# Editing a helical minibinder against a polymerase beta domain

How can a helix cover greasy side chains while also satisfying the charges and backbone groups around them? That is the problem at this site on the DNA polymerase, beta domain protein region from Desulforamulus. Burying hydrocarbon is generally favourable, but a polar group that gives up its water needs a new partner.

The target sequence: MDQLPVNITQALEAFCQELRLKLPDNIVEMRLFGSVAKGLAAPDSDIDVLIVLKNKNELAKEIILDTQVEINLKYNVFISIVLKSQNEFTYPIFRQSLFFRNLQEEGVRL

The starting binder, 80 residues long: HILERIKRLIRKLEYELARAEREEDELSKKVKRLSSKGKLTVPEILELADVEEELEAAKMKVEALKKMIDKAKRKYKRNQ

Backbone model:
């Protein structure tokens, strides 16, 4: 985290702050993953963020999408979202996936 | 000069959208291929779960890019 470019750090801070404000009591967890989390990002790499919600509904999805778009344009970055409900995040098939293993090894809590 | 910056952004986003749409299409085909089998082995079940995850993320990326392009085009028109 401390080695990230300033615009990425600012974008992540703004993104998380907005979502916690707009989705009170619905966010279980947010984690950075992928090349940025591993410190291997190229200048045009996506900023990959996992969001786990208590209730994955259409209003929450639209809020996340609109916030992502706003932050991407403001900070000239590209945040990409993996969105899971708390139930989906606990499914045994998901927890056995390569994605979940990589998340546990490389993911950074936001 | 602001109009030139906005034009460059729109072109970049349109290029990224085309790439994202190709990726979504490829993932959608893979999901259909795996899900059309009657019975899947355990490795195939895990693969399907991974590809479905990638497809959902690809769909969100395409939607985000479309909205970003729309906003950039509106900003361009306002500055003419």
């Amino acid at each position: 985290m401390d080695q990230l470019p300033v615009n990425i750090t600012q974008a992540l801070e703004a993104f998380c702050q907005e979502l916690r404000l707009k989705l009170p009591d619905n966010i279980v967890e947010m984690r950075l993953f992928g090349s940025v989390a591993k410190g291997l990002a190229a200048p045009d790499s996506d900023i990959d963020v996992l969001i786990v919600l208590k209730n994955k509904n259409e209003l929450a999805k639209e809020i996340i999408l609109d916030t992502q778009v706003e932050i991407n344009l403001k900070y000239n970055v590209f945040i990409s979202i993996v969105l899971k409900s708390q139930n989906e995040f606990t499914y045994p098939i998901f927890r056995q996936s390569l994605f979940f293993r990589n998340l546990q090894e490389e993911g950074v809590r936001l | 000069h602001i109009l030139e910056r906005i034009k460059r952004l729109i072109r970049k986003l349109e290029y990224e959208l085309a790439r994202a749409e190709r990726e979504e299409d490829e993932l959608s085909k893979k999901v259909k291929r795996l899900s059309s089998k009657g019975k899947l082995t355990v490795p195939e079940i895990l693969e399907l779960a991974d590809v479905e995850e990638e497809l959902e993320a690809a769909k969100m990326k395409v939607e985000a890019l479309k909205k970003m392009i729309d906003k950039a085009k509106r900003k361009y028109k306002r500055n003419q």

All structures here are modelled, and every verdict on binding is a prediction drawn from them, not a measurement.

At the start, the binder's second helix runs from target Ile93 and Leu98, past Lys84 and Ile81, to Val69, Leu73 and Phe78. Each trial edits the best design so far, called the incumbent, and is judged against it. Edits carry forward only when they yield a new incumbent.

## p.Glu56Tyr and p.Ala64Gly

Could you tell me whether p.Glu56Tyr with p.Ala64Gly improves affinity? No, predicted affinity drops sharply.

Binder position 56 trades a salt bridge with target Lys56 for a hydrogen bond. Binder Ala64 grazes target Leu65, Gln68 and Val69, whereas glycine grazes only Leu65. The binder shifts, losing its packing against target Ile81, Ile93 and Gln96. Glycine may loosen the helix, but either edit could be responsible.

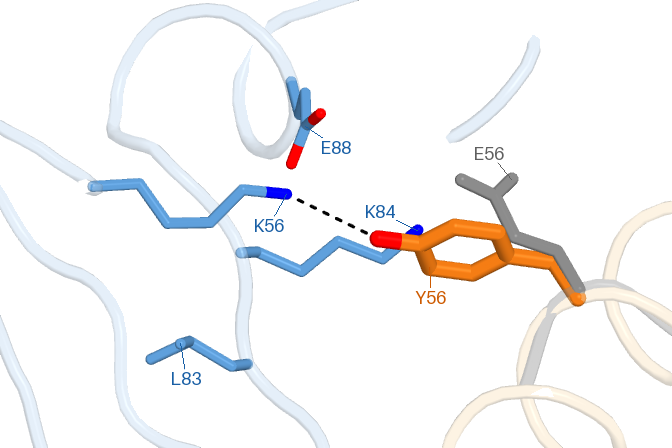
The p.Glu56Tyr edit near target Lys56, Leu83, Lys84 and Glu88, with the old binder laid onto the new pose (old side chain gray, new orange, target residues blue). Each close-up shows one of several predicted models, with close polar atoms joined by dashes; the text counts only contacts that most of the models share.

## p.Ala57Val and p.Ala64Pro

Plainly, do p.Ala57Val and p.Ala64Pro help or harm? They harm predicted binding greatly.

Binder Val57 loses alanine's light touch on target Ile81 and Val82, and binder Pro64 only brushes target Leu65. Again the binder slides, giving up target Ile93 and Gln96. Proline lacks the backbone hydrogen that a helix relies on, so it is a likely suspect, though it is not tested alone.

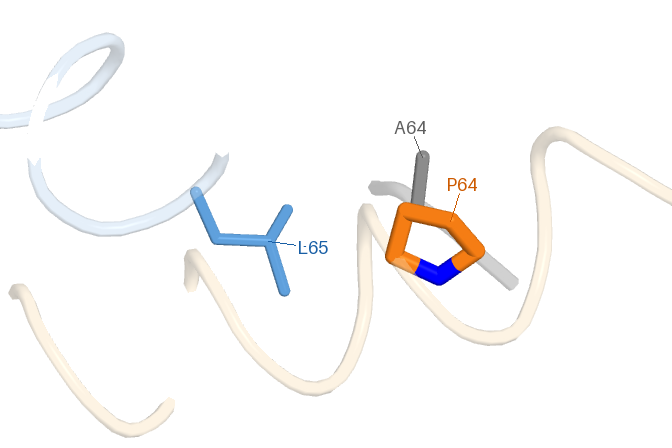
The p.Ala64Pro edit beside target Leu65, with the old binder laid onto the new pose.

## p.Asp50Phe and p.Glu53Lys

Could you say whether p.Asp50Phe with p.Glu53Lys is favourable? No, the prediction is unfavourable.

Binder Asp50 rests against target Ser97 and Leu98, while Phe50 meets target Ile93 in a different pose. Binder Glu53 forms a salt bridge with target Lys84, while Lys53 finds no lasting partner. Repulsion between the lysines may contribute, as may the ring's bulk.

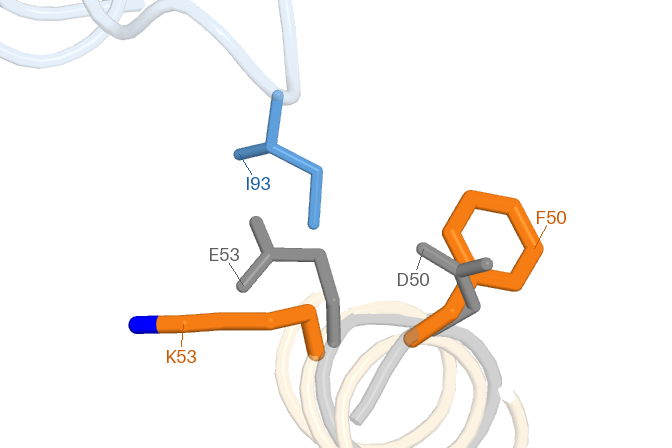
The p.Asp50Phe and p.Glu53Lys edits with target Ile93, the old binder laid onto the new pose.

## p.Leu13Phe and p.Glu63Asp

Do p.Leu13Phe and p.Glu63Asp make a better binder? No, the model predicts a far worse one.

Binder Phe13 newly reaches target Leu73, but binder Met68 loses that same residue. The shorter binder Asp63 escapes the like charge of target Glu62, yet gives up most of glutamate's contact with target Leu65. The lost packing may outweigh both gains.

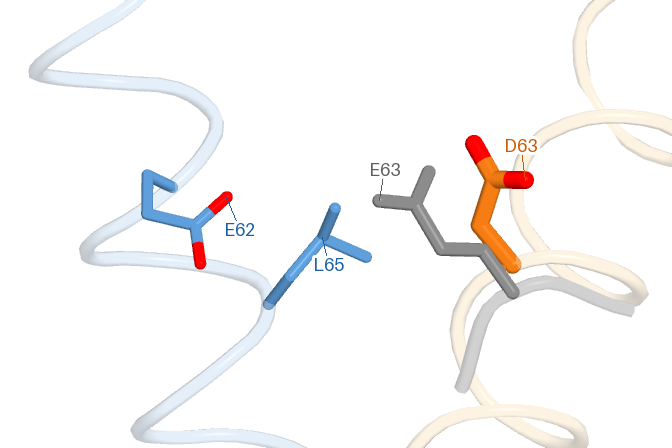
The p.Glu63Asp edit beside target Glu62 and Leu65.

## p.Met60Leu and p.Ala64Leu

Would you expect p.Met60Leu with p.Ala64Leu to raise affinity? Predicted affinity holds steady.

Binder Leu60 keeps methionine's contact with target Ile81. Binder Leu64 turns a light touch into packing against target Leu65, Gln68, Val69 and Phe78. Losses elsewhere, including the salt bridge from binder Lys67 to target Asp66, may cancel the gain.

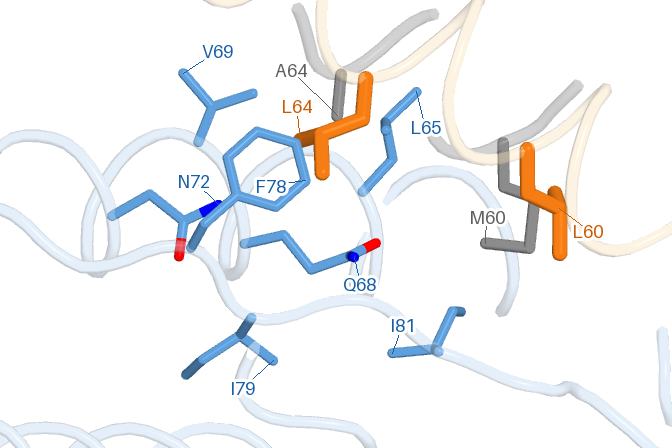
The p.Met60Leu and p.Ala64Leu edits among target Leu65, Gln68, Val69, Phe78 and Ile81.

## p.Glu16Lys and p.Ala57His

Do p.Glu16Lys and p.Ala57His help or harm? They help predicted binding, and both enter the new incumbent.

Binder Glu16 has no lasting partner. Lys16 forms a salt bridge with target Asp46, hydrogen-bonds to the backbone of target Asp44 and lies against target Phe78. Binder His57 goes beyond alanine's glancing contact, hydrogen-bonding to target Ser80 and pressing on target Val82. A positive charge plausibly suits the acidic loop, and a polar ring the partly polar strand, but the credit cannot be divided.

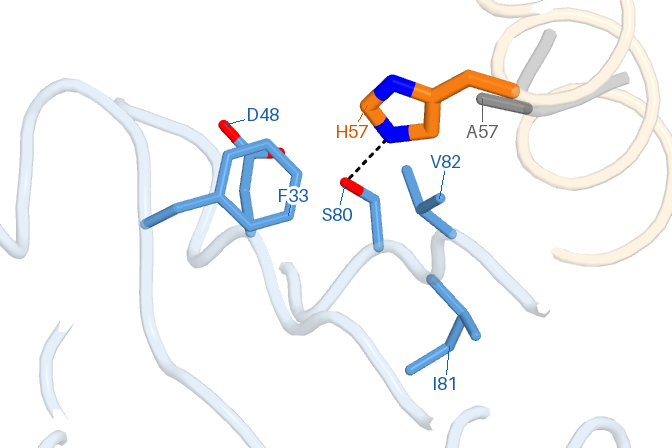
The p.Ala57His edit among target Phe33, Asp48, Ser80, Ile81 and Val82.

## p.Leu40Lys and p.Ala64Leu

Is p.Leu40Lys with p.Ala64Leu a favourable change? It is predicted to be neutral.

Binder position 40, in a loop, engages the target with neither side chain. Binder Leu64 adds target Leu65, Val69 and Phe78 to alanine's contact with Gln68. The extra packing again seems offset, as the salt bridge from binder Glu63 to target Lys61 and the hydrogen bond from binder Lys16 disappear.

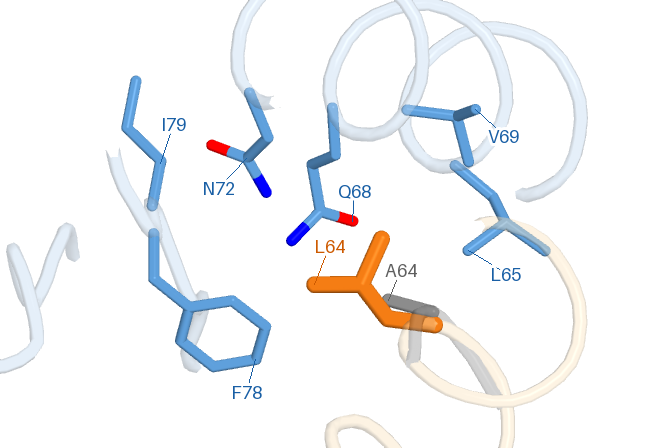
The p.Ala64Leu edit among target Leu65, Gln68, Val69 and Phe78.

## p.Asp50Trp and p.Lys67Trp

Is the binder better with p.Asp50Trp and p.Lys67Trp? No, it is predicted to be much worse.

In the incumbent, Asp50 hydrogen-bonds to the backbone of target Leu98 and Phe99, whereas tryptophan merely leans on Leu98. Binder Trp67 lies against target Glu62 and Leu65, losing lysine's salt bridge with Asp66 and its contact with Val69. Bulk appears a poor substitute for these polar pairings.

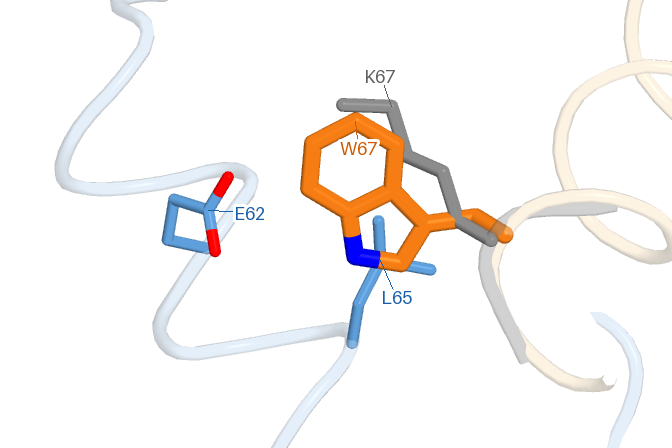
The p.Lys67Trp edit beside target Glu62 and Leu65, with the old binder laid onto the new pose.

## p.Leu9Lys

Could you tell me whether p.Leu9Lys improves affinity? No, computed affinity is steady.

On the binder's first helix, Leu9 skims target Leu73 and Asn76, while lysine hydrogen-bonds to the Leu73 backbone. That bond may do little more than replace one with water.

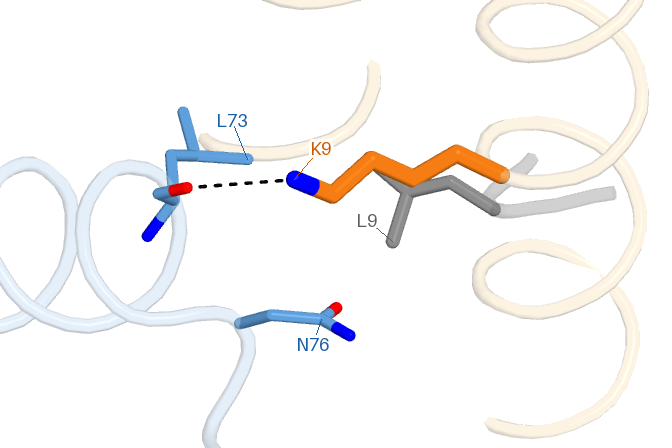
The p.Leu9Lys edit near target Leu73 and Asn76.

## p.Lys12Ala and p.Asp50Glu

Put plainly, do p.Lys12Ala and p.Asp50Glu help or harm? They harm predicted binding.

Binder Ala12 loses lysine's packing against target Phe78. Binder Glu50 keeps the hydrogen bond to target Leu98, but loses its packing there and the bond to target Phe99. With the acid's charge preserved, this suggests that length matters, although the other edit may share the blame.

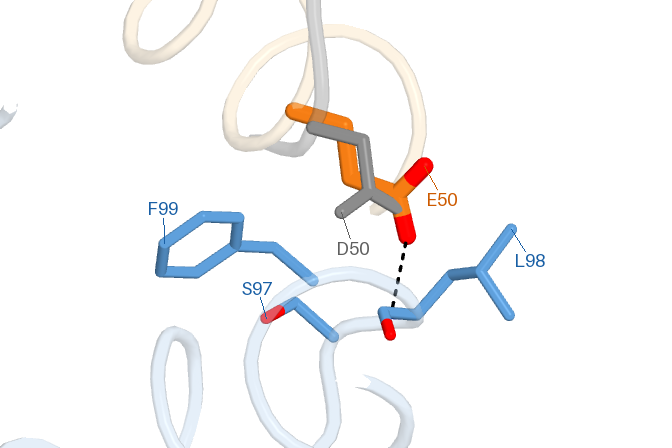
The p.Asp50Glu edit beside target Ser97, Leu98 and Phe99.

## p.Glu53Thr

May I ask whether p.Glu53Thr is favourable? Yes, the prediction is favourable, and Thr53 joins Lys16 and His57 in the incumbent.

Binder Glu53 forms a salt bridge with target Lys84 and touches target Phe99. Threonine keeps the Phe99 contact, and both hydrogen-bonds to Lys84 and nestles against it. Binder His57 also gains packing against target Ser80. A compact side chain with a hydroxyl and a methyl group seems to fit better here than a long, flexible acid.

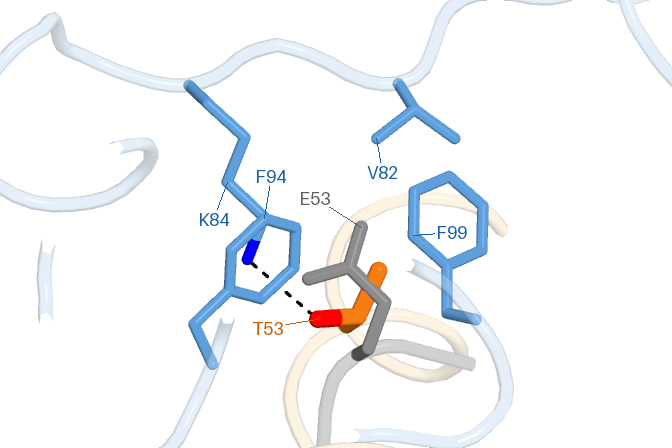
The p.Glu53Thr edit among target Val82, Lys84, Phe94 and Phe99.

## p.Ala20Tyr

Does p.Ala20Tyr make a better binder? No, its predicted binding is about the same.

Unlike alanine, binder Tyr20 reaches from the first helix to hydrogen-bond with target Asp46, and binder His57 gains contact with target Asp48. Since binder Lys16 already pairs with target Asp46, another partner may add little.

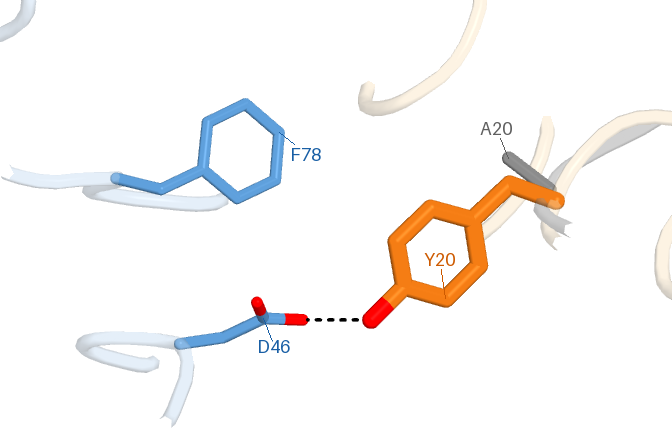
The p.Ala20Tyr edit near target Asp46 and Phe78.

## p.Lys12Gln and p.Ala20Tyr

Does affinity improve when p.Lys12Gln accompanies p.Ala20Tyr? No, modelled affinity stays level.

Binder Tyr20 again bonds to target Asp46, while Gln12 gives up lysine's faint contact with target Asp44 and Asn76. Binder His57 picks up target Phe33 and Asp48, to no evident benefit.

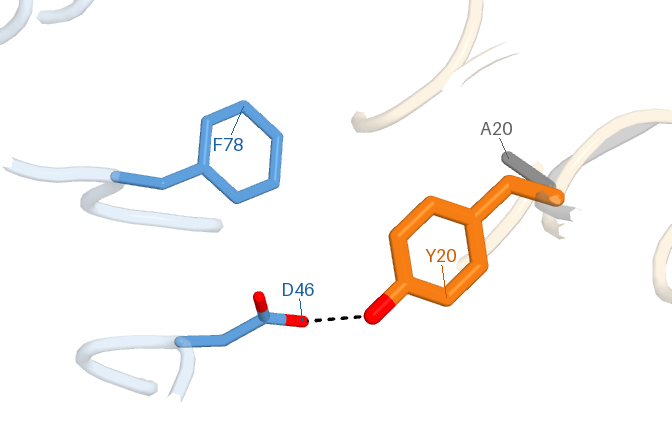
The p.Ala20Tyr edit with target Asp46 and Phe78.

## p.Ala49Ser and p.Ala72Thr

Do p.Ala49Ser and p.Ala72Thr help or harm? Neither, really, according to the prediction.

Binder Ser49 brushes target Phe94 and Ser97 as well as Ile93, which alanine already skims. Binder Thr72 newly grazes target Leu73. These contacts are probably too slight to matter.

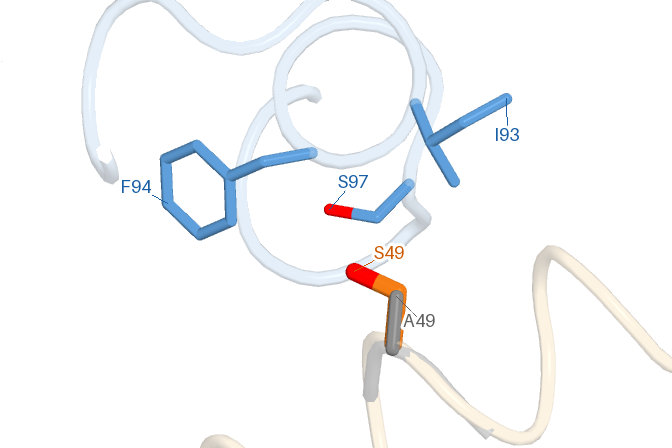
The p.Ala49Ser edit near target Ile93, Phe94 and Ser97.

## p.Leu9Lys and p.Ala64Leu

Would you call p.Leu9Lys with p.Ala64Leu favourable? The computed effect is neutral.

Binder Lys9 now hydrogen-bonds to target Asn76, and Leu64 extends alanine's packing to target Val69 and Phe78. However, binder His57 and Lys61 stop packing against target Ser80, and binder Lys16 loses its bond to target Asp44. Once more, gains and losses appear to balance.

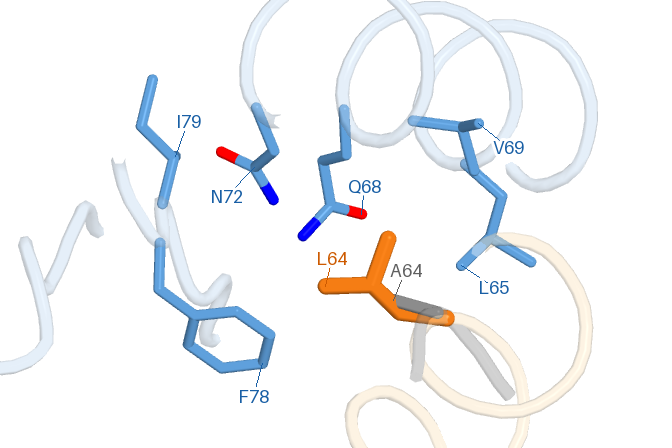
The p.Ala64Leu edit among target Gln68, Val69, Asn72 and Phe78.

## p.Lys7Ala

Is the binder better with p.Lys7Ala? No, it is predicted to be much the same.

Neither side chain at this position in the binder's first helix holds on to the target, which probably explains the indifference.

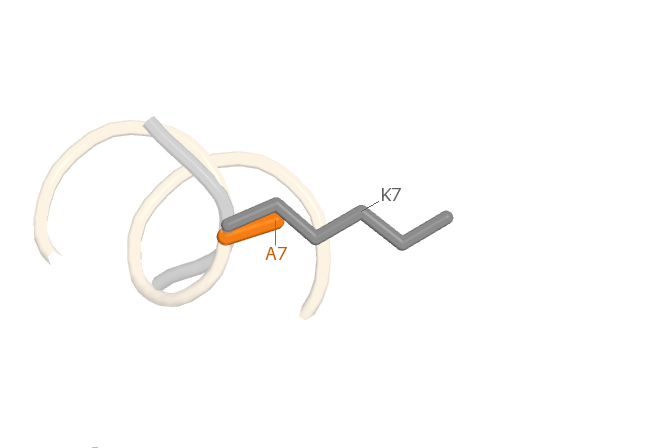
The p.Lys7Ala edit, with no target residue close enough to draw.

## p.Ala49Ser

Could you say whether p.Ala49Ser alone improves affinity? No, predicted affinity is steady.

Binder Ser49 again extends alanine's light touch on target Ile93 to Phe94 and Ser97. Its hydroxyl gains no hydrogen bond to the target, which may be why little changes.

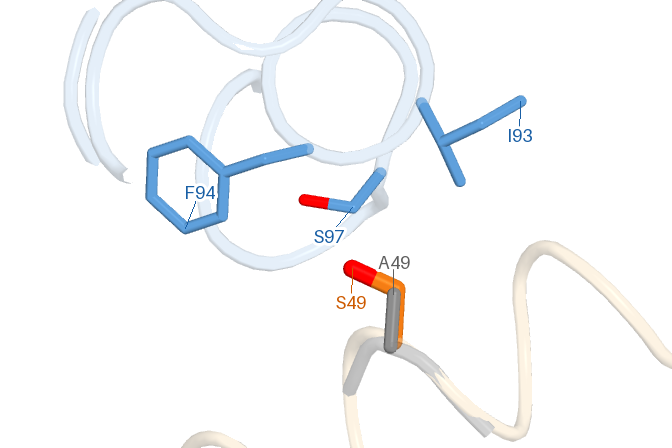
The p.Ala49Ser edit beside target Ile93, Phe94 and Ser97.

## p.Met68Phe and p.Lys71Glu

Do p.Met68Phe and p.Lys71Glu help or harm? Neither, in the model, so the incumbent stays.

Binder Phe68 covers target Val69, Asn72, Leu73 and Phe78 just as methionine does, suggesting that this patch accepts either hydrophobic shape. Binder Glu71 keeps only a trace of lysine's contact with target Val69 and Leu73. A new salt bridge from binder Lys12 to target Asp44 may help compensate.

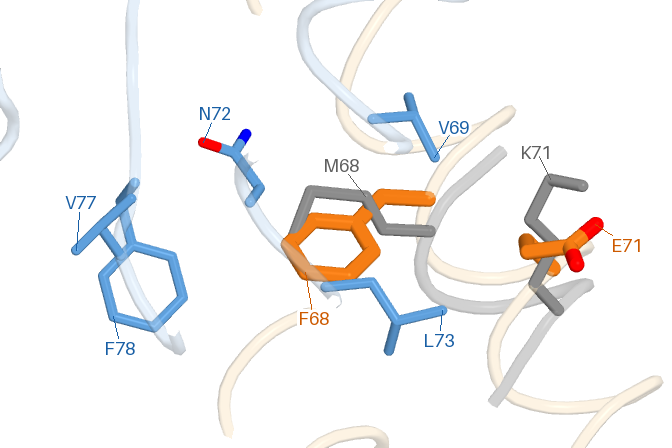
The p.Met68Phe and p.Lys71Glu edits among target Val69, Asn72, Leu73 and Phe78.

## The design with p.Glu16Lys, p.Glu53Thr and p.Ala57His

The best design overall carries these three edits. It is predicted to bind far better than the starting binder, and its interface is modelled with confidence.

Its sequence: HILERIKRLIRKLEYKLARAEREEDELSKKVKRLSSKGKLTVPEILELADVETELEHAKMKVEALKKMIDKAKRKYKRNQ

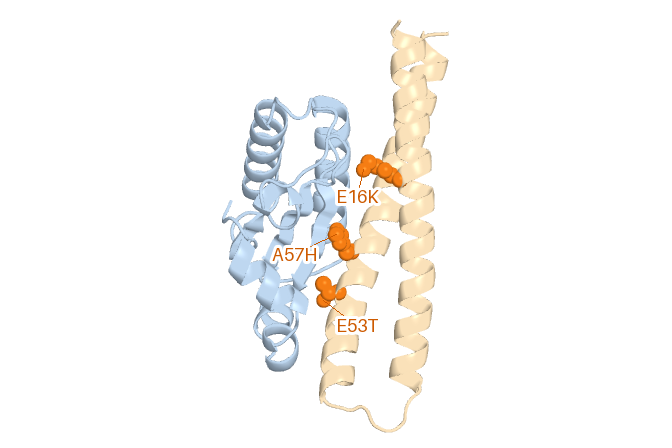
The whole final complex, target pale blue and binder pale orange, with the side chains that differ from the start as orange spheres.

## What this target wants from a binder

The predictions favour a hydrophobic footing along the binder's second helix. Binder Met60 covers target Ile81 and Leu83, binder Leu65 meets target Phe78, and methionine or phenylalanine at binder position 68 covers the patch around target Val69 and Leu73. At the other end, binder Ile45 and Leu46 rest on target Ile93 and Gln96.

Around that footing, they favour polar side chains of suitable reach. On the binder, these are a lysine at 16 for the acidic loop, an aspartate at 50 for the backbone of target Leu98 and Phe99, a threonine at 53 for target Lys84, and a histidine at 57 for target Ser80. Long charged side chains complete the interface: binder Lys61 pairs with target Asp46, binder Glu63 with target Lys61, and binder Lys67 with target Glu62 and Asp66.

The predictions disfavour designs with glycine or proline at binder position 64, a larger residue at 50, lysine at 53, aspartate at 63 or tryptophan at 67, though each warning comes from paired edits. Extra contacts from binder positions 9, 20, 49 and 64 bring no clear predicted gain, so weigh any new contact against what the interface gives up to make it.